Side-chain swaps in a minibinder designed against UPF0235 protein C0612_04695

The target was the UPF0235 protein C0612_04695 from Thermodesulfobacteriota, represented by a sequence that may be a single domain of it. Its site combined strand residues, including Q19, R26 and K36, with loops spanning P20 to K24 and T40 to V44, and a further loop residue, R76. The surface was therefore rich in positive charge and hydrogen-bonding groups.

Target sequence: MKCIACLQDNTLALNVYVQPRASKNRVAGMHGNAIKICVTAPPVENSANEAVIHFIAKLLGVSKSSVSIKSGTQARNKKLIICNLALKEAQEALTRAL

Starting binder, a helical protein of 82 residues: SLSRELVRVLKSGDEDAFDDFNGNISDAEVARVADMFENAGYPEIAELYRKVLKGEADGDTILKLIKELKKKGEFDPEKLLN

Computed backbone of the complex, before any changes:
């Protein structure tokens, strides 16, 4: 799965592409090497980023504190760091959402 | 054109296509869409587009209002064409 990689035990990197101004929060397939997610939050930096963190944490079954934005805080393409989750568990959750 | 694409998407009833339209246009195009709705007689939709651009409203509010107007028989996307 091209959007997610293991950095070290139970720490993952996830590439997301964020489409704002949507009518609902959802997984919308792939955008290149990133998982595409739609969010209802407006494209202003804190609202969209908080919506992404909350949505991904819920999708992966981890706490919000386990999800952080490593890069792309002001861009649609974002790299997230996910702690406290094994790669296989993340891949299973992403596969169910796709 | 922006107006023709918007009308095509609104007439399709495809909510994912509407989300793609709104997510893929620029901030300048969002402002133009708001003006289009205002000129077509939908000032509340226009205001929601402007609020979404400024971060004062969520994107789901626009579709919700359009659905309400459709239920009342008060929404005609053809009015967005000049």
């Amino acid at each position: 799965m091209k959007c997610i990689a293991c950095l070290q035990d139970n720490t993952l990197a996830l590439n997301v592409y964020v489409q704002p101004r949507a009518s609902k929060n959802r997984v919308a397939g792939m955008h290149g090497n990133a998982i595409k997610i739609c969010v209802t939050a407006p494209p202003v930096e804190n609202s969209a980023n908080e919506a992404v963190i909350h949505f991904i944490a819920k999708l992966l079954g981890v706490s919000k504190s386990s999800v952080s934005i490593k890069s792309g805080t002001q861009a649609r393409n974002k790299k997230l760091i996910i702690c406290n989750l094994a790669l296989k568990e993340a891949q299973e959750a992403l596969t169910r959402a796709l | 054109s922006l107006s023709r694409e918007l009308v095509r998407v609104l007439k399709s009833g495809d909510e994912d296509a509407f989300d793609d339209f709104n997510g893929n246009i620029s901030d300048a195009e969002v402002a133009r869409v708001a003006d289009m709705f205002e000129n077509a007689g939908y000032p509340e939709i226009a205001e929601l587009y402007r609020k979404v651009l400024k971060g004062e409203a969520d994107g789901d509010t626009i579709l919700k209002l359009i659905k309400e107007l459709k239920k009342k028989g008060e929404f005609d996307p053809e009015k967005l064409l000049n």

None of these binders was made or assayed, and every structure and binding effect described here was computed. In the starting model, the binder's second helix presented D16, D19 and D20 to the target's strands and first loop. Binder residues N22, I25, D27, V30 and V52 gathered around target R21, while the binder loop from D58 to D60 lay against target T40. Each trial was made on the running best and compared with it.

In trial 1, F75L left predicted affinity essentially unchanged. Position 75 lay in a binder loop, where neither phenylalanine nor the smaller leucine made steady contact with the target. Elsewhere, the salt bridge from binder D16 to target K24 disappeared at no evident cost. The starting design remained the running best.

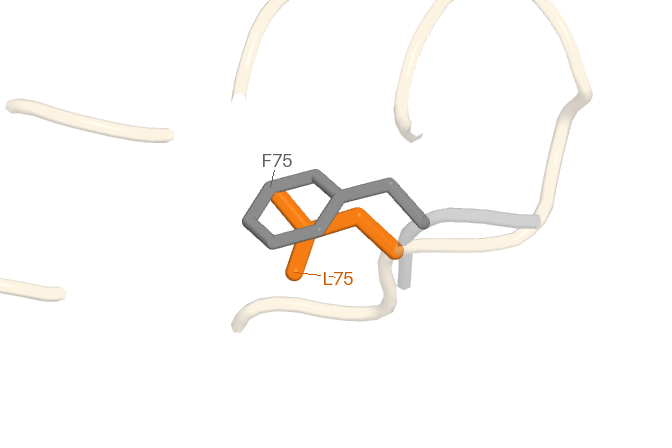
F75L, with no target residue near enough to draw; in the close-ups the old side chain is gray, the new one orange and target residues blue. These views use one predicted model apiece and draw its polar contacts as dashes; the text counts only contacts that most of the models share.

Trial 2, L65V, was computed to be roughly neutral and was not retained. L65, in the binder's fifth helix, had no lasting contact with the target, so shortening it removed no direct interaction. The variant could not be placed on the target reliably, however, which left the valine's surroundings uncertain.

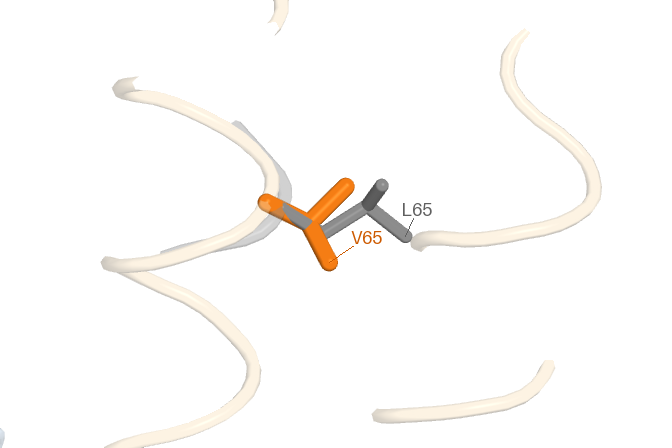
L65V, with no target residue within drawing distance.

The G23V variant of trial 3 was predicted to bind more weakly. Binder G23, in the second helix, had hydrogen-bonded through its backbone to target R76. Glycine permits a close approach that a branched side chain may obstruct, although no dependable model of the new complex emerged to confirm this.

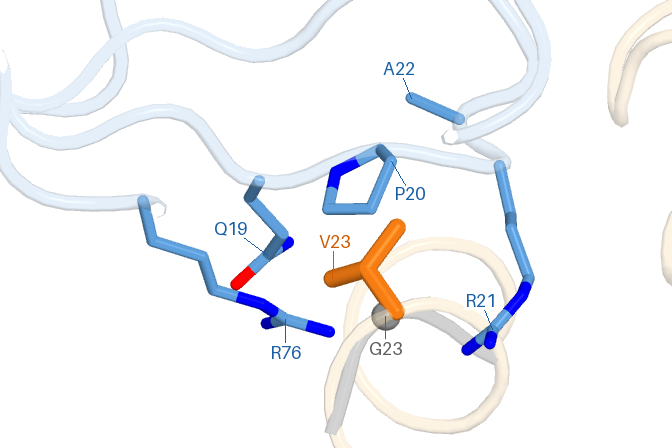
G23V laid onto the earlier design's pose, beside target Q19, P20, R21, A22 and R76.

Trial 4 combined D16E/V52Y, and predicted affinity was lower. Binder D16 had formed salt bridges with target K24 and R26 and rested against the latter, while V52, in the fourth helix, lay against target R21. Glutamate kept the charge but lengthened its reach, and tyrosine added a large ring. The binding arrangement became uncertain, and the loss could not be assigned to either swap.

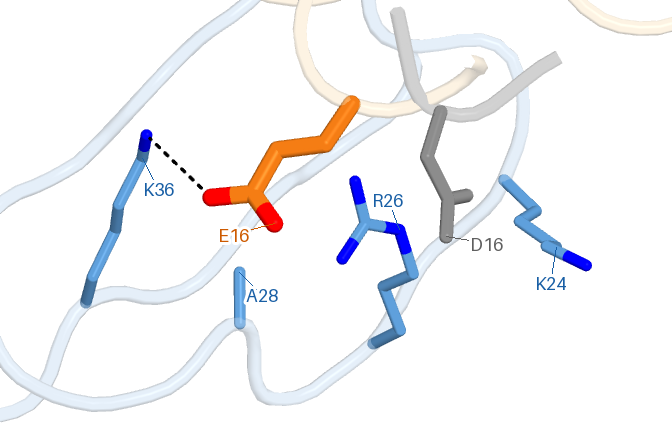
D16E, shown with target K24, R26, A28 and K36.

D20A/A57V, in trial 5, was computed to be unfavorable. The carboxylate of binder D20 had hydrogen-bonded to target Q19 and paired with target K36, neither of which an alanine side chain can do. Binder A57, in a loop, had only grazed target P42. Losing the acid was a plausible cause, but the swaps came together and the variant's position was unresolved.

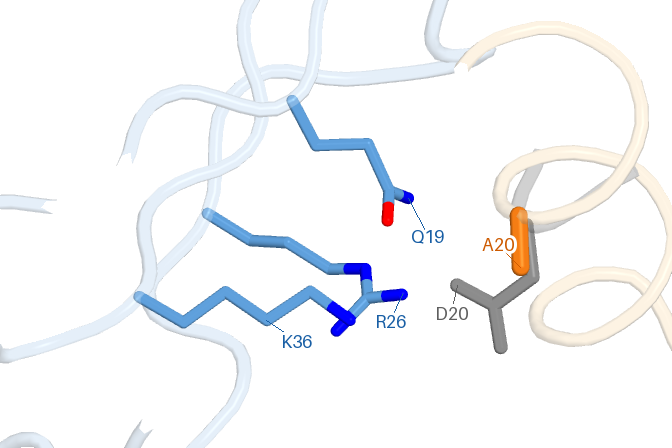
D20A, shown with target Q19, R26 and K36.

In trial 6, V52A was predicted to destabilize the complex. Binder V52 had leaned on target R21, whose side chain offers a hydrocarbon stretch as well as a charged tip. Alanine may have been too short to support it, though the model was too uncertain to show a gap.

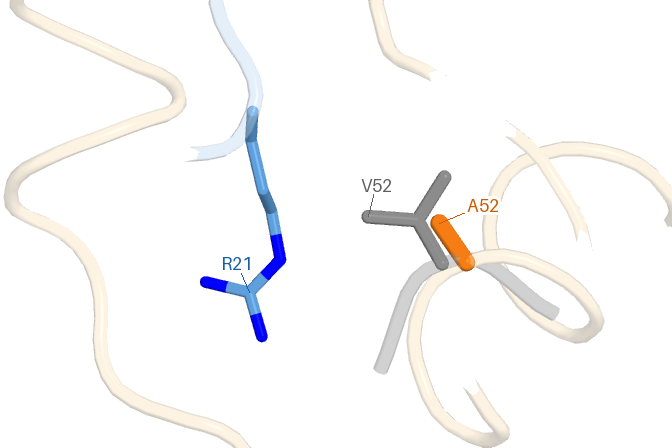
V52A next to target R21.

Predicted affinity was lower for V52W in trial 7. Tryptophan can stack against arginine, but here it replaced a compact contact with target R21 and yielded no trustworthy docking. Since alanine had also fared worse, and tyrosine had done so as part of a pair, binder position 52 appeared to suit a side chain of about valine's size.

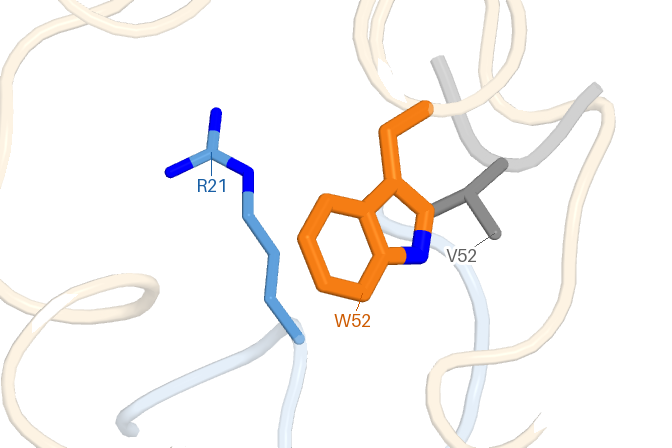
V52W next to target R21.

Trial 8 introduced D20S/A57R, which was predicted to bind more weakly. Serine at binder position 20 could still form hydrogen bonds, but lacked the charge with which aspartate had engaged target K36. Arginine at position 57, near target P42, brought bulk and positive charge toward an already basic site. The complex was poorly defined and, as in trial 5, the two effects could not be separated.

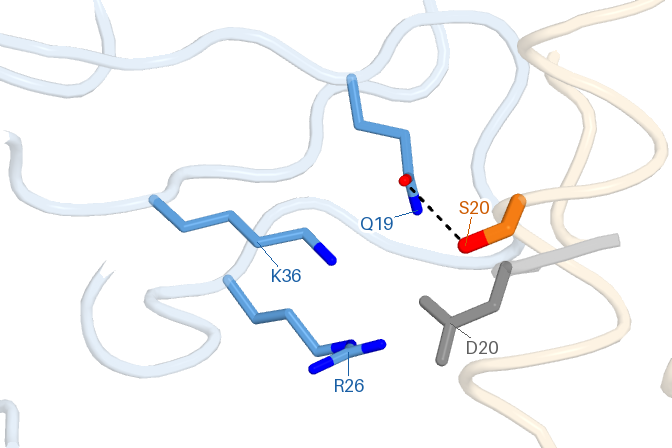
D20S, shown with target Q19, R26 and K36.

The G23Y/V30E pair of trial 9 was computed to be unfavorable. It placed a ring where the binder's glycine had met target R76, and a charge where V30, in the third helix, had made nonpolar contact with target R21. No clear binding mode was found. Crowding at position 23 would agree with trial 3, but either swap could have been responsible.

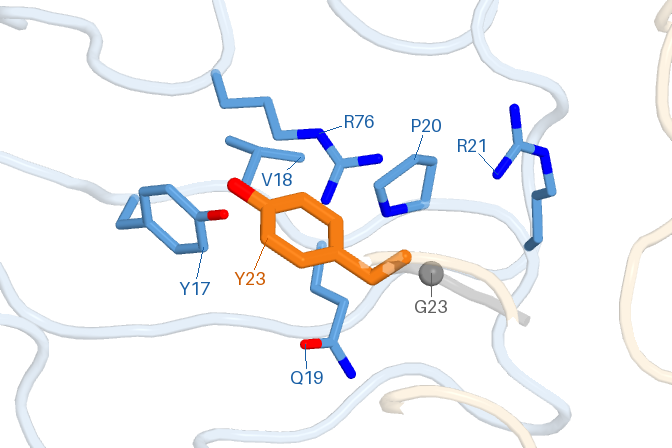
G23Y overlaid on the earlier design's pose, with target Y17 to R21 and R76.

In trial 10, D27N/F75L was predicted to bind more tightly. At position 27, in the binder's third helix, the salt bridge to target R21 became a hydrogen bond from the neutral amide, while L75 stayed out of steady contact. Binder D19 gained a salt bridge to target R26, and binder D58 a hydrogen bond to target T40. Binder D16 lost its bridge to target K24 and its packing against R26.

Because F75L alone had been neutral, D27N was the likelier source of the gain, although it was never tried by itself. A neutral partner for target R21 may have let the neighboring contacts settle more favorably. Both swaps were carried forward in the new running best.

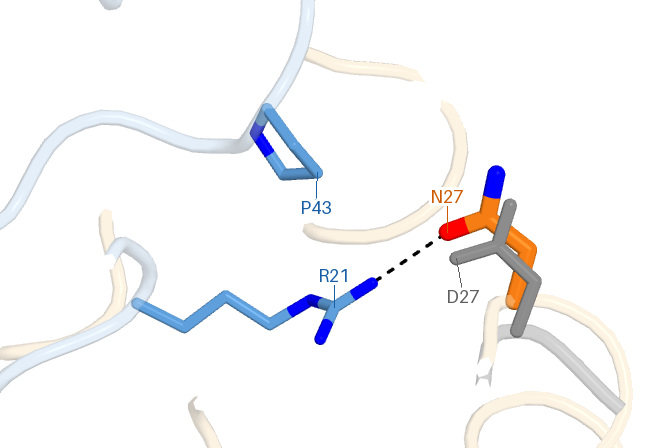
D27N, shown with target R21 and P43.

G55D, in trial 11, was predicted to destabilize the complex severely. Binder G55 lay in a loop that just brushed target P42 and V44, and the variant had no well-defined placement. Aspartate may have been ill-suited to these nonpolar neighbors, or the loop may have needed a backbone shape that glycine adopts more easily.

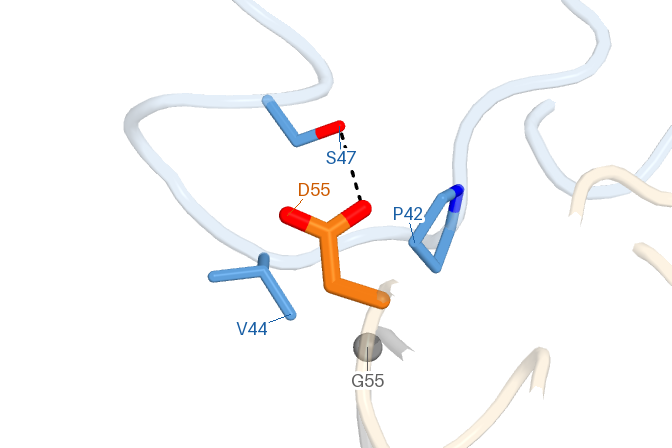
G55D, shown with target P42, V44 and S47.

With V30E alone in trial 12, predicted affinity was much lower. An acid near target R21 might seem attractive, but binder V30 had served as a packing surface, and no credible complex showed glutamate forming a salt bridge instead. The result suggested that this position needed nonpolar contact, and that V30E could have contributed to the loss in trial 9.

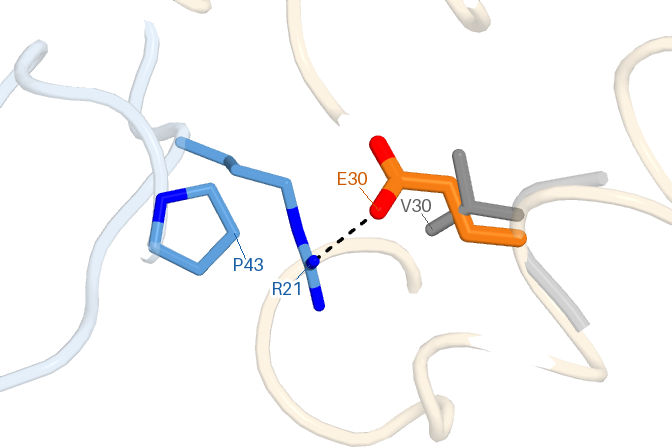
V30E, shown with target R21 and P43.

Trial 13, N22Y, was computed to be strongly unfavorable. Binder N22, in the second helix, had hydrogen-bonded to target R21 through its backbone, which tyrosine could in principle also do. The old contact thus did not explain the loss, and the new geometry was uncertain. The ring may have disturbed the cluster around the arginine.

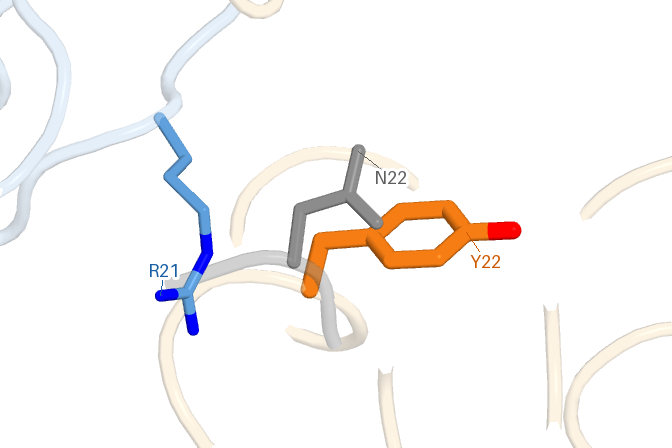
N22Y next to target R21.

The D19W variant of trial 14 was predicted to bind far more weakly. Binder D19 had nestled against target A22 and S23, hydrogen-bonded to both the backbone and side chain of S23, and formed a salt bridge with target R26. Its own backbone bonded to target Q19. Tryptophan, large and uncharged, probably could not reproduce this network, and the variant found no reliable fit.

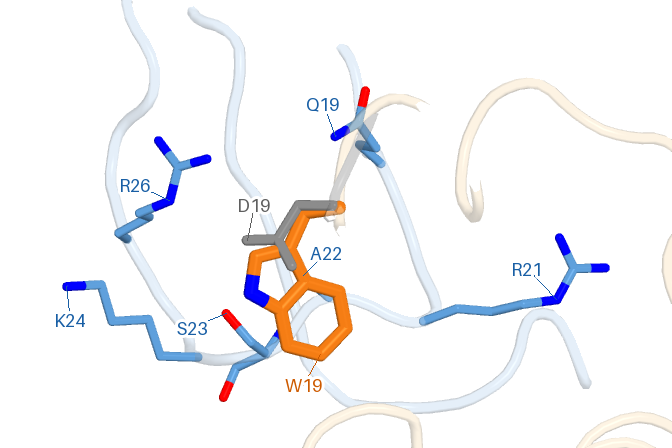
D19W laid onto the earlier design's pose, among target Q19, R21 to K24 and R26.

In trial 15, G59A was predicted to stabilize the complex substantially. Binder G59, in a loop, had formed a backbone-to-backbone hydrogen bond with target T40. Alanine kept that bond and also packed against target R21, while binder D60 lost its backbone bond to target A22. The added methyl group probably filled a small space beside the arginine, and may also have stiffened the loop. This variant became the running best.

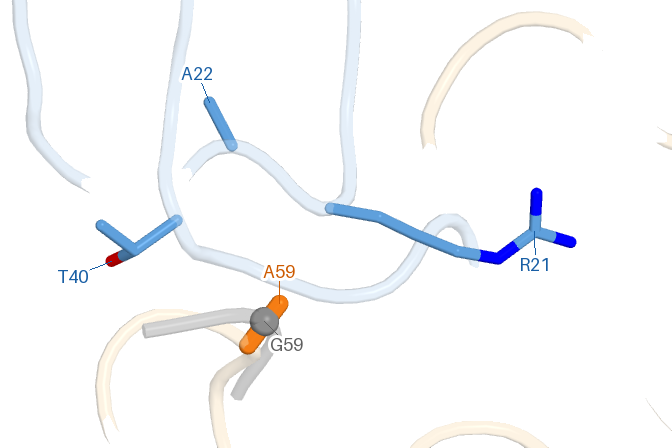
G59A, shown with target R21, A22 and T40.

Predicted affinity was far lower for D19L in trial 16. Leucine branches much as aspartate does, but has no oxygens to accept hydrogen bonds from target S23 and no charge to pair with target R26. Although the variant's placement was unreliable, the result implied that a similar shape was not enough at binder position 19.

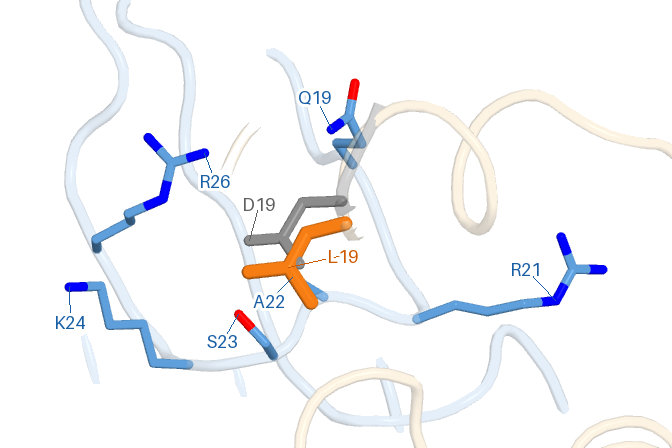
D19L overlaid on the earlier design's pose, among target Q19, R21 to K24 and R26.

Trial 17 returned to L65V, which this time was computed to be favorable and entered the running best. Neither leucine nor valine in the binder's fifth helix touched the target steadily, and the only contact change was that binder D60 no longer lay against target S23. The contacts did not explain the gain. Since the same swap had been neutral in trial 2, its effect may have been indirect and dependent on the swaps acquired in between.

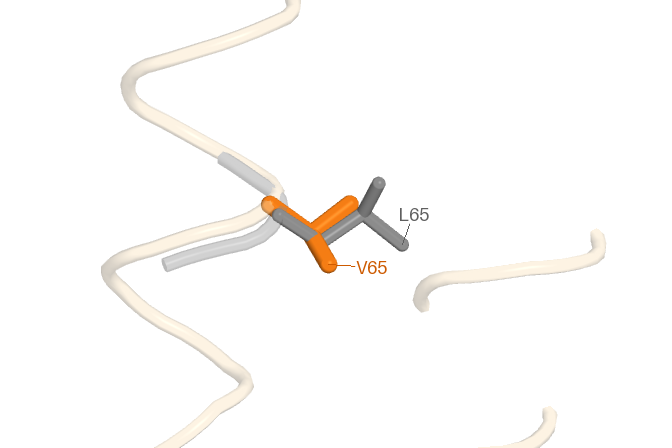
L65V, with no target residue close enough to appear.

In trial 18, D19E was predicted to bind much more weakly. Glutamate preserved the charge that had paired with target R26, but carried it farther from the binder's backbone, and no convincing complex resulted. Together with the tryptophan and leucine variants, this suggested that the pocket by target S23 required both a carboxylate and the short reach of aspartate.

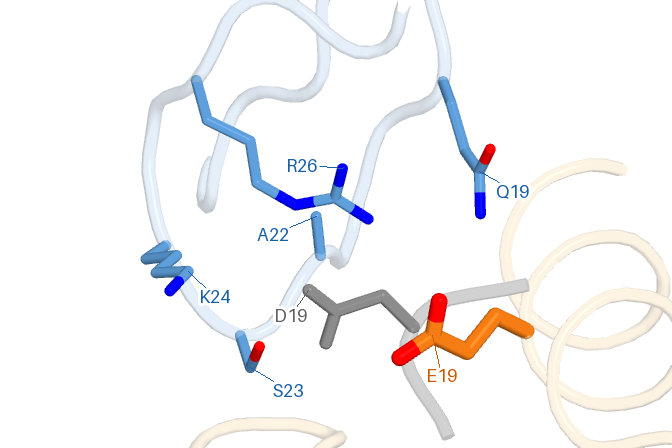
D19E, shown with target Q19, A22, S23, K24 and R26.

The best design overall was that of trial 17, carrying D27N/G59A/L65V/F75L. Its predicted affinity was far higher than that of the starting binder, and its interface was modelled with confidence.

Final binder: SLSRELVRVLKSGDEDAFDDFNGNISNAEVARVADMFENAGYPEIAELYRKVLKGEADADTILKVIKELKKKGELDPEKLLN

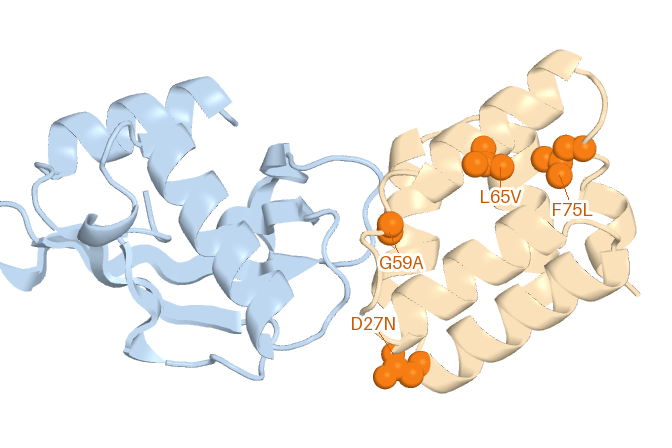
The whole final complex, with the target in pale blue, the binder in pale orange and the side chains that differ from the start as orange spheres.

Taken together, the predictions favored a binder that met the target's basic face with short acidic side chains. Aspartate at binder position 19, engaging target S23 and R26, had the clearest support. Binder D20, against target Q19 and K36, and D16, against target R26, completed this patch, though both were only altered alongside other swaps.

Around target R21, the predictions favored compact nonpolar packing from binder V30, V52 and A59, a neutral amide at position 27, and backbone hydrogen bonds from N22 and I25. Binder G23 and N24 held target R76, residues D58 to D60 lay against target T40, and L63 rested on target S23. Away from the site, valine at binder position 65 was favored only in the later background, and leucine at 75 appeared neutral.

The changes to avoid, on these predictions, were replacing binder D19 even with glutamate, adding bulk at positions 22 or 23, shrinking or enlarging V52, and placing an acid at positions 30 or 55. Despite its positive charge, the site appeared to reward acids only where they fitted precisely, and elsewhere to prefer small, closely fitting neutral groups.